User: The target is an anti-sigma factor antagonist from Nocardia.

Target sequence: MGYEGHSGCTADVIAVGGFVVVAAAGEVDSHTAPRLDAAVQQAVTRQPEQLIVDLSAVEFFDSSGMNVLVRALRQAGRVLVVAARPVRRVVEVTGLSTVFTLFDDIDAAVADAATHTNG

Starting minibinder sequence: GEEERREALISYAEEVIGPYARANMVPIEGMPLEEVKKIKEKDYERFAEGVKEAYEKGIITEKNKEALLKWGEAIKERYIKRHERELEERRRQ

The two are predicted to dock like this:
């Protein structure tokens, strides 16, 4: 049976606690990263002070996924990433753990974002 | 200081991670496997050169460098395997 499909990936722009959140799931690789990128680019259209990217349901993440996050660093004030092990491993391997703010779950990211908007 | 280091890290990501990722997102439909291997080896060599330079400049650690070189090799191997599978699927049609 021939295989021409892409690995599954979903990416949506939602609102949580008054913040714009990109929520993704599945596998992020060279074939699927354009879906994640489109969602992130939609979310950063107004150059938010803080962008939350929830990748906690992402099971595979490679350099193409990291490229999407890196592009966001110039388009948002802070990039907050909710990450499980696959994404955390890439951030650590690439040496970029100090440029992204990492969280275990969306509630933690939203709470942190709310704290940094009190001005 | 911390701002200069953050800028250096972001620039390293944009100059090394980004180009390699984008090169591996471009499909090369129908190209003979040996030609794809040559192209992907050149892509990896450019990535590896950038990683080593970032290490030499103190932007990333030796541990990061070693892990990145292995990671970049795995990305190349995944691309080549996918292309080989796609070529076999074309022949079965």
């Amino acid at each position: 049976m021939g295989y021409e499909g892409h690995s599954g990936c979903t990416a949506d722009v939602i609102a949580v606690g008054g913040f714009v959140v990109v929520a993704a799931a599945g596998e992020v690789d060279s074939h699927t990263a354009p879906r994640l990128d489109a969602a992130v680019q939609q979310a950063v259209t107004r150059q938010p002070e803080q962008l939350i990217v929830d990748l906690s349901a992402v099971e595979f993440f490679d350099s193409s996924g990291m490229n999407v996050l890196v592009r966001a660093l110039r388009q948002a004030g802070r990039v907050l990433v909710v990450a499980a092990r696959p994404v955390r491993r890439v951030v650590e391997v690439t040496g970029l753990s100090t440029v992204f703010t990492l969280f275990d779950d969306i509630d933690a990211a939203v709470a942190d974002a709310a704290t940094h908007t009190n001005g | 200081g911390e701002e200069e280091r953050r800028e250096a890290l972001i620039s390293y990501a944009e100059e090394v991670i980004g180009p390699y990722a984008r090169a591996n997102m471009v499909p090369i439909e129908g190209m003979p496997l040996e030609e794809v291997k040559k192209i992907k080896e050149k892509d990896y060599e450019r990535f590896a050169e950038g990683v080593k330079e970032a290490y030499e400049k103190g932007i990333i650690t030796e541990k990061n460098k070693e892990a990145l070189l292995k990671w970049g090799e795995a990305i190349k191997e995944r691309y080549i395997k996918r292309h080989e599978r796609e070529l076999e699927e074309r022949r079965r049609q």

Expert: All structures and binding outcomes here are computed predictions, not measurements.

User: What's the likely effect of Ala21→Thr with Trp71→Ser in the binder?

Expert: Likely a large loss in binding. Trp71, on binder helix 3, lies against the target's Asp62, Ser63, Val90, Val93 and Thr94, whereas serine only grazes Ser63. On helix 1, Thr21 keeps alanine's contact with target Ser64 but trades Ser63 for Asn67. Binder Tyr12 also loses its hold on the target. Removing the broad indole ring is the plausible cause, though the pair can't be separated. The starting design remains the current lead.

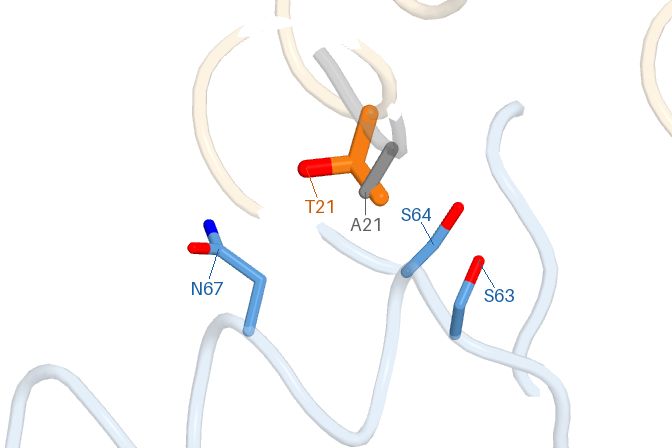
Ala21→Thr near target Ser63, Ser64 and Asn67, with the old side chain gray, the new one orange and target residues blue. Each close-up shows one of several predicted models, with close polar atoms joined by dashes; the discussion ignores those that don't recur across predictions.

User: What would you expect if Asn24→Ser were applied to the binder?

Expert: Expect roughly unchanged binding. This helix 1 residue hydrogen-bonds to target Ser30 through its own backbone, which serine does equally well. The current lead keeps Asn24.

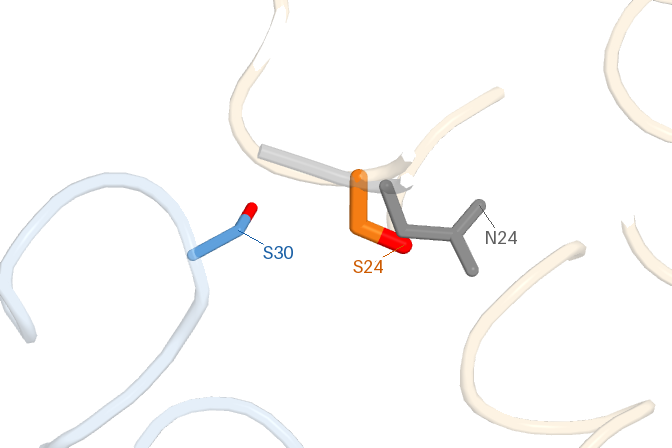
Asn24→Ser beside target Ser30.

User: Explain what Ile60→Val does to binding.

Expert: It is predicted to enhance binding. Ile60, in a binder loop, only brushes target Thr94, and valine, one carbon smaller, makes no lasting contact with the target. The contacts don't explain the gain. The Val60 variant becomes the current lead.

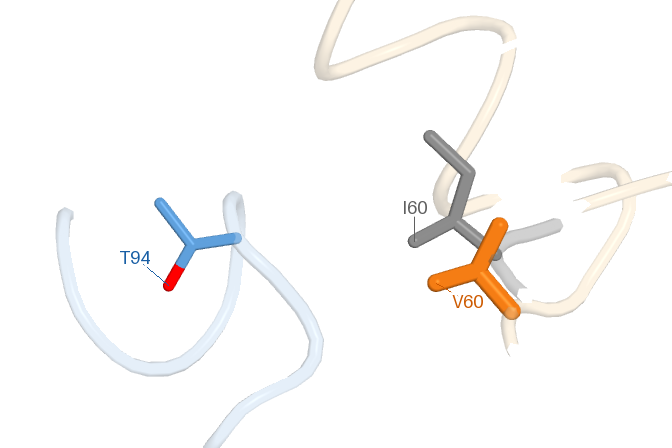
Ile60→Val near target Thr94.

User: Does Ile10→Val reduce the binder's affinity for the target?

Expert: No, predicted affinity stays about as it is. From helix 1, both side chains rest against target Leu73 and Arg74, so a smaller branched hydrophobic residue seems sufficient. The current lead keeps Ile10.

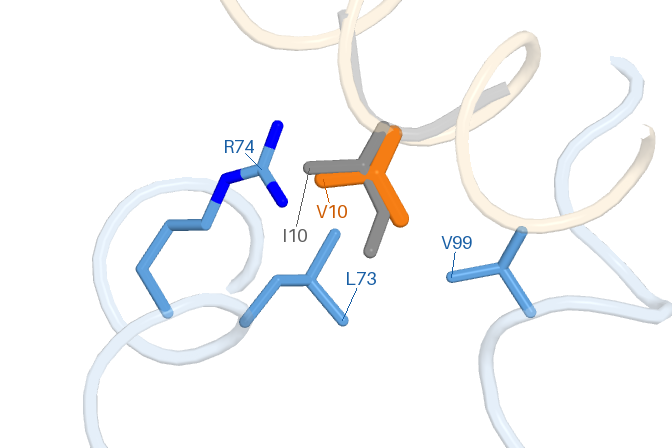
Ile10→Val with target Leu73, Arg74 and Val99.

User: Say whether Lys52→Glu raises binding.

Expert: It doesn't; predicted binding is flat. Position 52 is on binder helix 2, and neither residue holds a contact with the target, which probably explains why reversing the charge matters so little. The mutation is dropped.

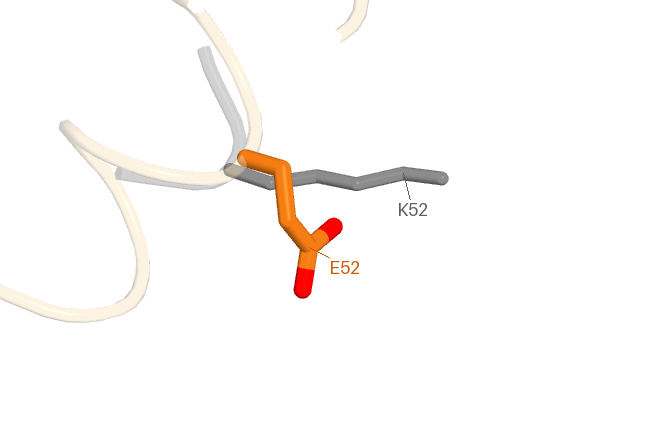
Lys52→Glu, with no target residue close enough to draw.

User: Which better describes the variant with Glu14→Lys and Leu68→Lys: a stronger binder than the current lead, or a weaker one?

Expert: A far weaker one, by prediction. In the current lead, Glu14 on helix 1 forms a salt bridge with target Arg74, and Leu68 on helix 3 sits against target Val93 and Thr94. The variant has no reliable modelled placement, so its contacts are unknown. One lysine would face a like charge and the other would bring charge into a largely nonpolar contact. Either could be responsible, and neither is kept.

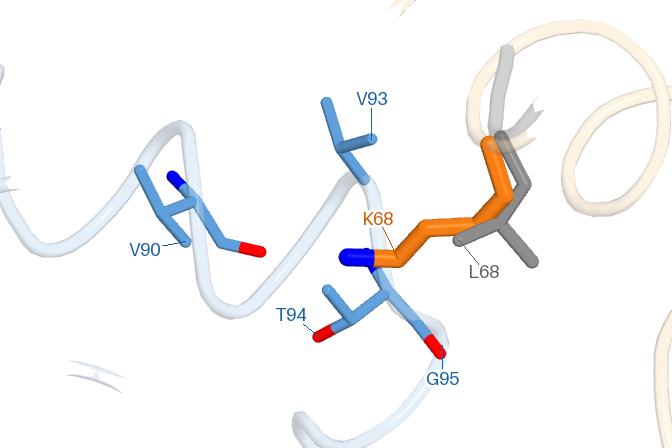
Leu68→Lys, overlaid on the earlier design's pose, with target Val90, Val93, Thr94 and Gly95.

User: What's the likely effect of Ser11→Arg?

Expert: Likely no real change in binding. Ser11, on helix 1, makes only glancing contact with target Arg74, and the much longer arginine does the same. The position seems peripheral enough to tolerate a positive charge. The current lead is unchanged.

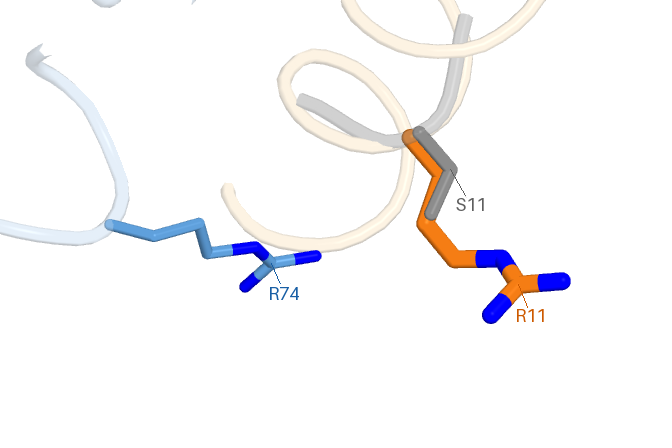
Ser11→Arg near target Arg74.

User: What would you expect from Ala21→Lys together with Asn64→Ile?

Expert: Expect much weaker binding, with no trustworthy arrangement of the complex. In the current lead, Ala21 nestles against target Ser63, and Asn64 on helix 3 hydrogen-bonds to the backbone of target Glu92. Lysine may be too long for alanine's space, and isoleucine's side chain cannot hydrogen-bond. Their separate effects are unknown, and both are discarded.

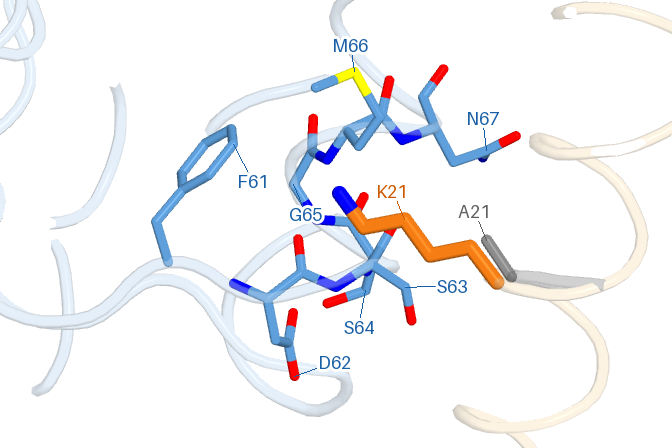
Ala21→Lys, overlaid on the earlier design's pose, with target residues Phe61 through Asn67.

User: Explain what Arg22→Glu and Ile75→Met do to binding.

Expert: Together they impair predicted binding. Arg22, on helix 1, leans on target Asn67 and hydrogen-bonds to it, while the shorter glutamate hardly reaches it. On helix 3, Met75 settles against target Asp62 and Ser63, where isoleucine only skimmed Ser63. The lost hydrogen bond may outweigh that added packing, but methionine could carry its own cost. Neither is kept.

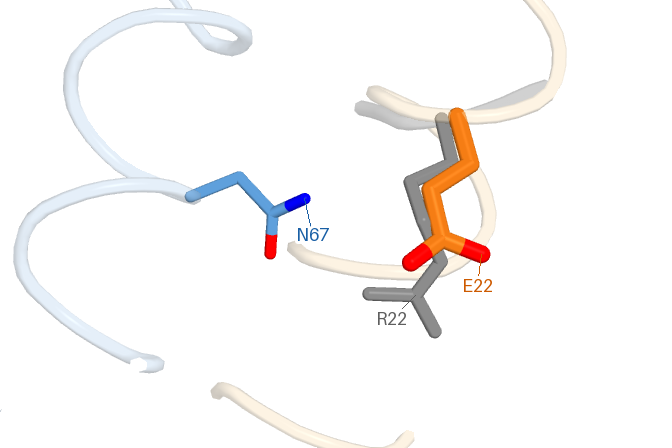
Arg22→Glu beside target Asn67.

User: Does Lys81→Arg reduce affinity?

Expert: No, predicted affinity is about the same. The mutation preserves the positive charge on helix 3, and neither side chain steadily engages the target. A hydrogen bond appears between neighboring binder Arg82 and target Ser30, without evident benefit. Lys81 stays.

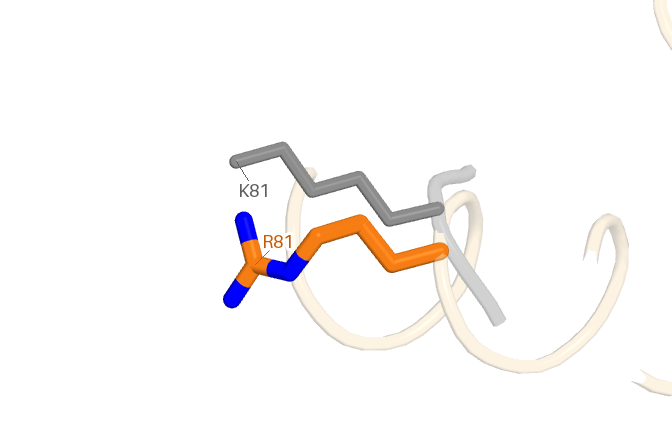
Lys81→Arg, with no target residue near enough to show.

User: Say whether Leu68→Val raises binding.

Expert: It doesn't; modelled binding is essentially level. Leucine touches target Val93 and Thr94, and the shorter valine retains only Thr94. This position apparently tolerates some shrinkage when the side chain remains nonpolar. The current lead keeps Leu68.

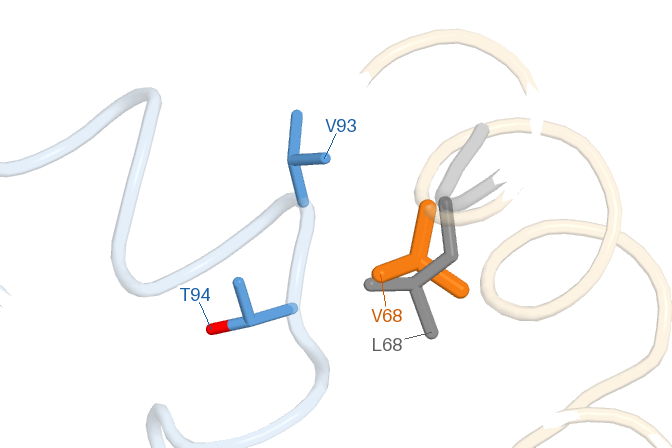
Leu68→Val with target Val93 and Thr94.

User: Is the variant with Tyr12→Trp and Ile17→Tyr a stronger binder than the current lead, or a weaker one?

Expert: A weaker one, according to the prediction. Tyr12 rests on target Leu96 and hydrogen-bonds to the backbone of Thr94. Tryptophan touches both but loses the bond. Tyr17 adds target Met66 to isoleucine's contact with Thr94. Farther along helix 1, Ala21 loses target Ser63, and Arg22 its bond to Asn67. The bulkier pair may shift the helix, though neither mutation can be singled out. Both are dropped.

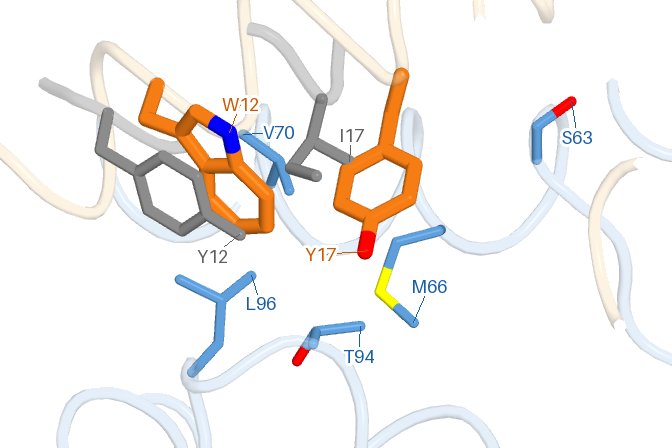
Tyr12→Trp and Ile17→Tyr among target Ser63, Met66, Val70, Thr94 and Leu96.

User: What's the likely effect of Met25→Tyr?

Expert: Likely a loss in binding. Met25, on helix 1, lies against target Ser30 and Ser64. Tyrosine keeps both and adds Ala33, while binder Arg22 stops packing against target Asn67. A rigid ring may fit this polar edge less comfortably than flexible methionine, although the contacts don't settle the cause. Met25 stays.

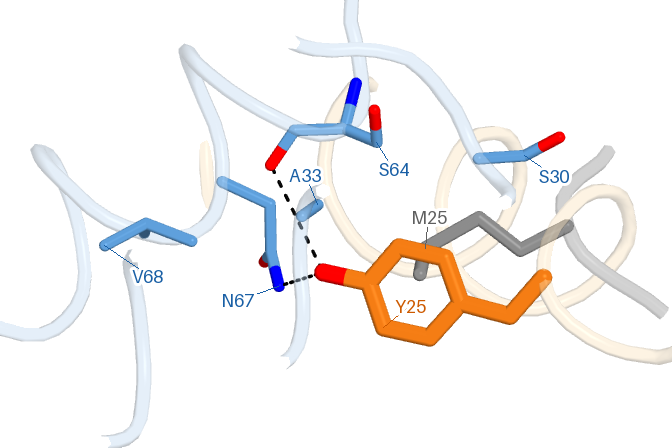
Met25→Tyr with target Ser30, Ala33, Ser64, Asn67 and Val68.

User: What would you expect if Ile10→Gln and Ala13→Ile were applied together?

Expert: Expect far weaker binding, most likely. Gln10 still touches target Leu73 but loses Arg74, and Ile13 occupies alanine's place against target Val70 and Leu96. Binder Glu14 and Ile17 gain some packing, but Glu7 loses its salt bridge to target Arg74, and Tyr12 lets go of Thr94 and Leu96. Extra bulk at 13 may pry helix 1 out of position, and polar glutamine may suit Leu73 poorly. Neither is tested alone or carried forward.

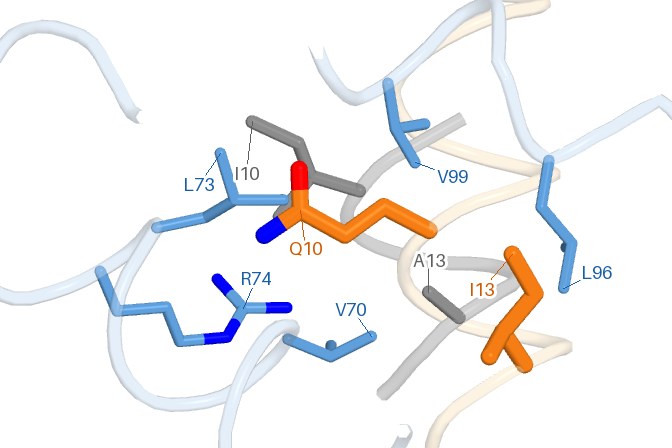
Ile10→Gln and Ala13→Ile facing target Val70, Leu73, Arg74, Leu96 and Val99.

User: Explain what Glu14→Met does to binding.

Expert: It impairs binding in the prediction. Methionine still lies along target Arg74 but, being uncharged, cannot form the salt bridge. This single mutation suggests that the negative charge itself matters, which also fits the earlier loss with the lysine pair. The current lead keeps Glu14.

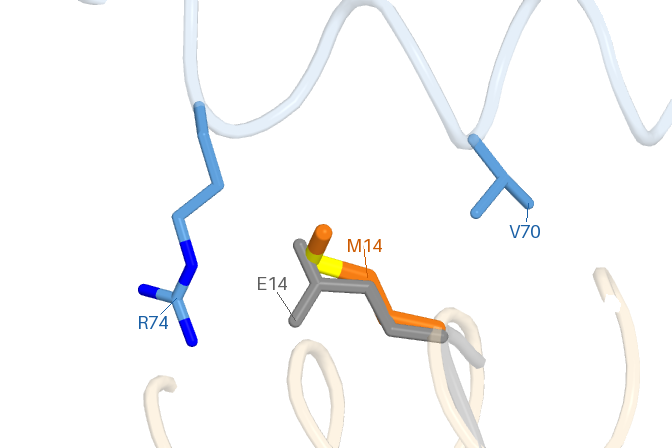
Glu14→Met with target Val70 and Arg74.

User: Do Ala21→Ser and Arg22→Asn reduce affinity?

Expert: Yes, they reduce predicted affinity. Ser21 keeps the contact with target Ser63 and adds Asn67, but the binder's Asn22 scarcely reaches Asn67 and loses arginine's hydrogen bond. A new salt bridge between binder Arg78 and target Asp29 doesn't make up the difference. Shortening residue 22 may again be costly, or serine, a poorer helix former than alanine, may contribute. Neither is kept.

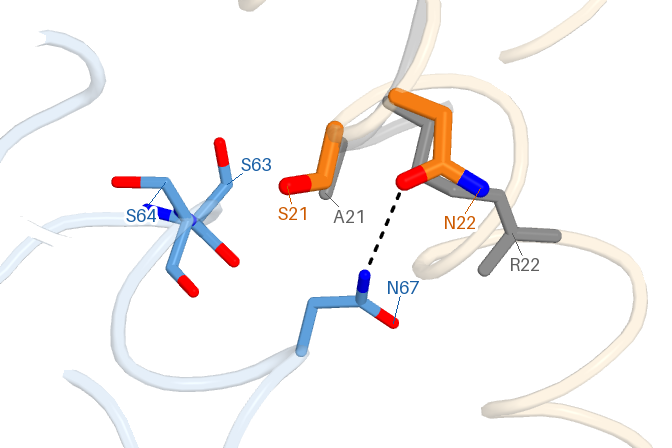
Ala21→Ser and Arg22→Asn near target Ser63, Ser64 and Asn67.

User: Say whether Ser11→Arg with Pro19→Gly raises binding.

Expert: It does, by prediction. Arg11 comes close to target Arg74, a like charge, and neither proline nor glycine at 19 has a stable target contact. Elsewhere, binder Arg6 gains packing on target Val99, and Ile17 on Ser63 and Met66. Meanwhile Arg22 leaves target Asn67, and Glu14 loses its packing on Arg74 but keeps the salt bridge.

Ser11→Arg alone made little difference, which points to Gly19 or the combination. Proline distorts helices, so removing it may let helix 1 seat differently. This variant becomes the current lead.

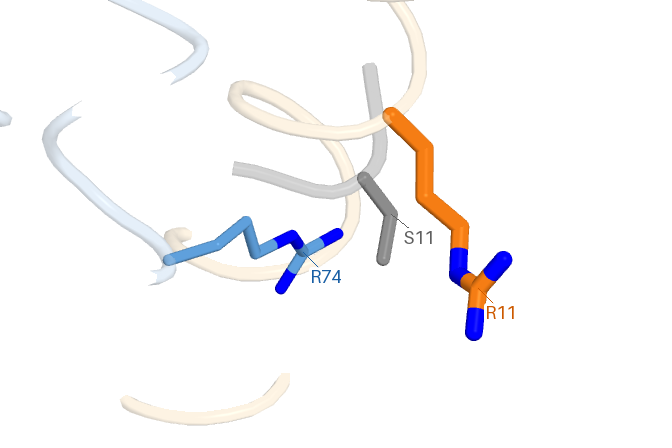
Ser11→Arg beside target Arg74.

User: Which design is best overall?

Expert: The one carrying Ile60→Val, Ser11→Arg and Pro19→Gly. It is predicted to bind far better than the starting design, and its interface is modelled with confidence.

Final sequence: GEEERREALIRYAEEVIGGYARANMVPIEGMPLEEVKKIKEKDYERFAEGVKEAYEKGIVTEKNKEALLKWGEAIKERYIKRHERELEERRRQ

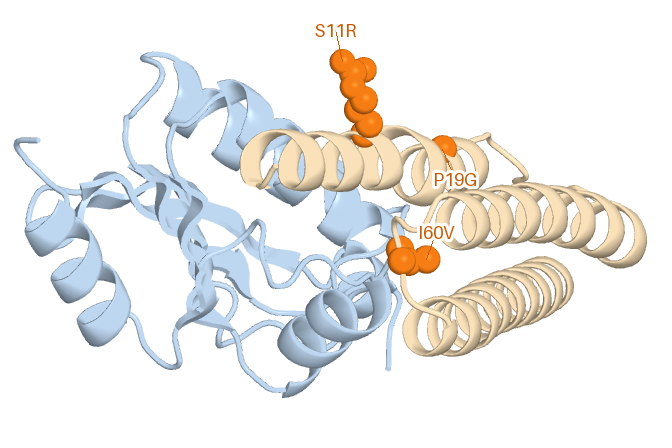
The whole final complex, with the target pale blue, the binder pale orange and side chains that differ from the start as orange spheres.

User: What does this target want from a binder?

Expert: The predictions favor nonpolar coverage from helices 1 and 3, bordered by polar contacts. On helix 1, Leu9, isoleucine or valine at 10, Ala13 and Ile17 cover the target's Met66, Val70, Leu73, Leu96 and Val99. On helix 3, large aromatic Trp71 spans target Ser63, Val90, Val93 and Thr94, with leucine or valine at 68 alongside.

Target Arg74 favors acidic partners, namely binder Glu7 and, most clearly, Glu14. Binder Arg6, Tyr12 and Asn64 hydrogen-bond to the target's backbone, while Arg78 and Arg82 pair with target Glu27 and Asp29, though these roles are not tested individually.

The predictions disfavor removing the charge at binder position 14 or placing tyrosine at 25. Evidence from paired mutations also argues against enlarging Ala13 or Ala21, adding bulk at 12 and 17, shrinking Trp71, or putting glutamine at 10, isoleucine at 64 or lysine at 68. Shortening Arg22 accompanies losses too, although the final design does without its contact. Extra contact alone is no guarantee of a gain, and the predictions favor Val60 and, alongside Arg11, Gly19, even though neither steadily touches the target.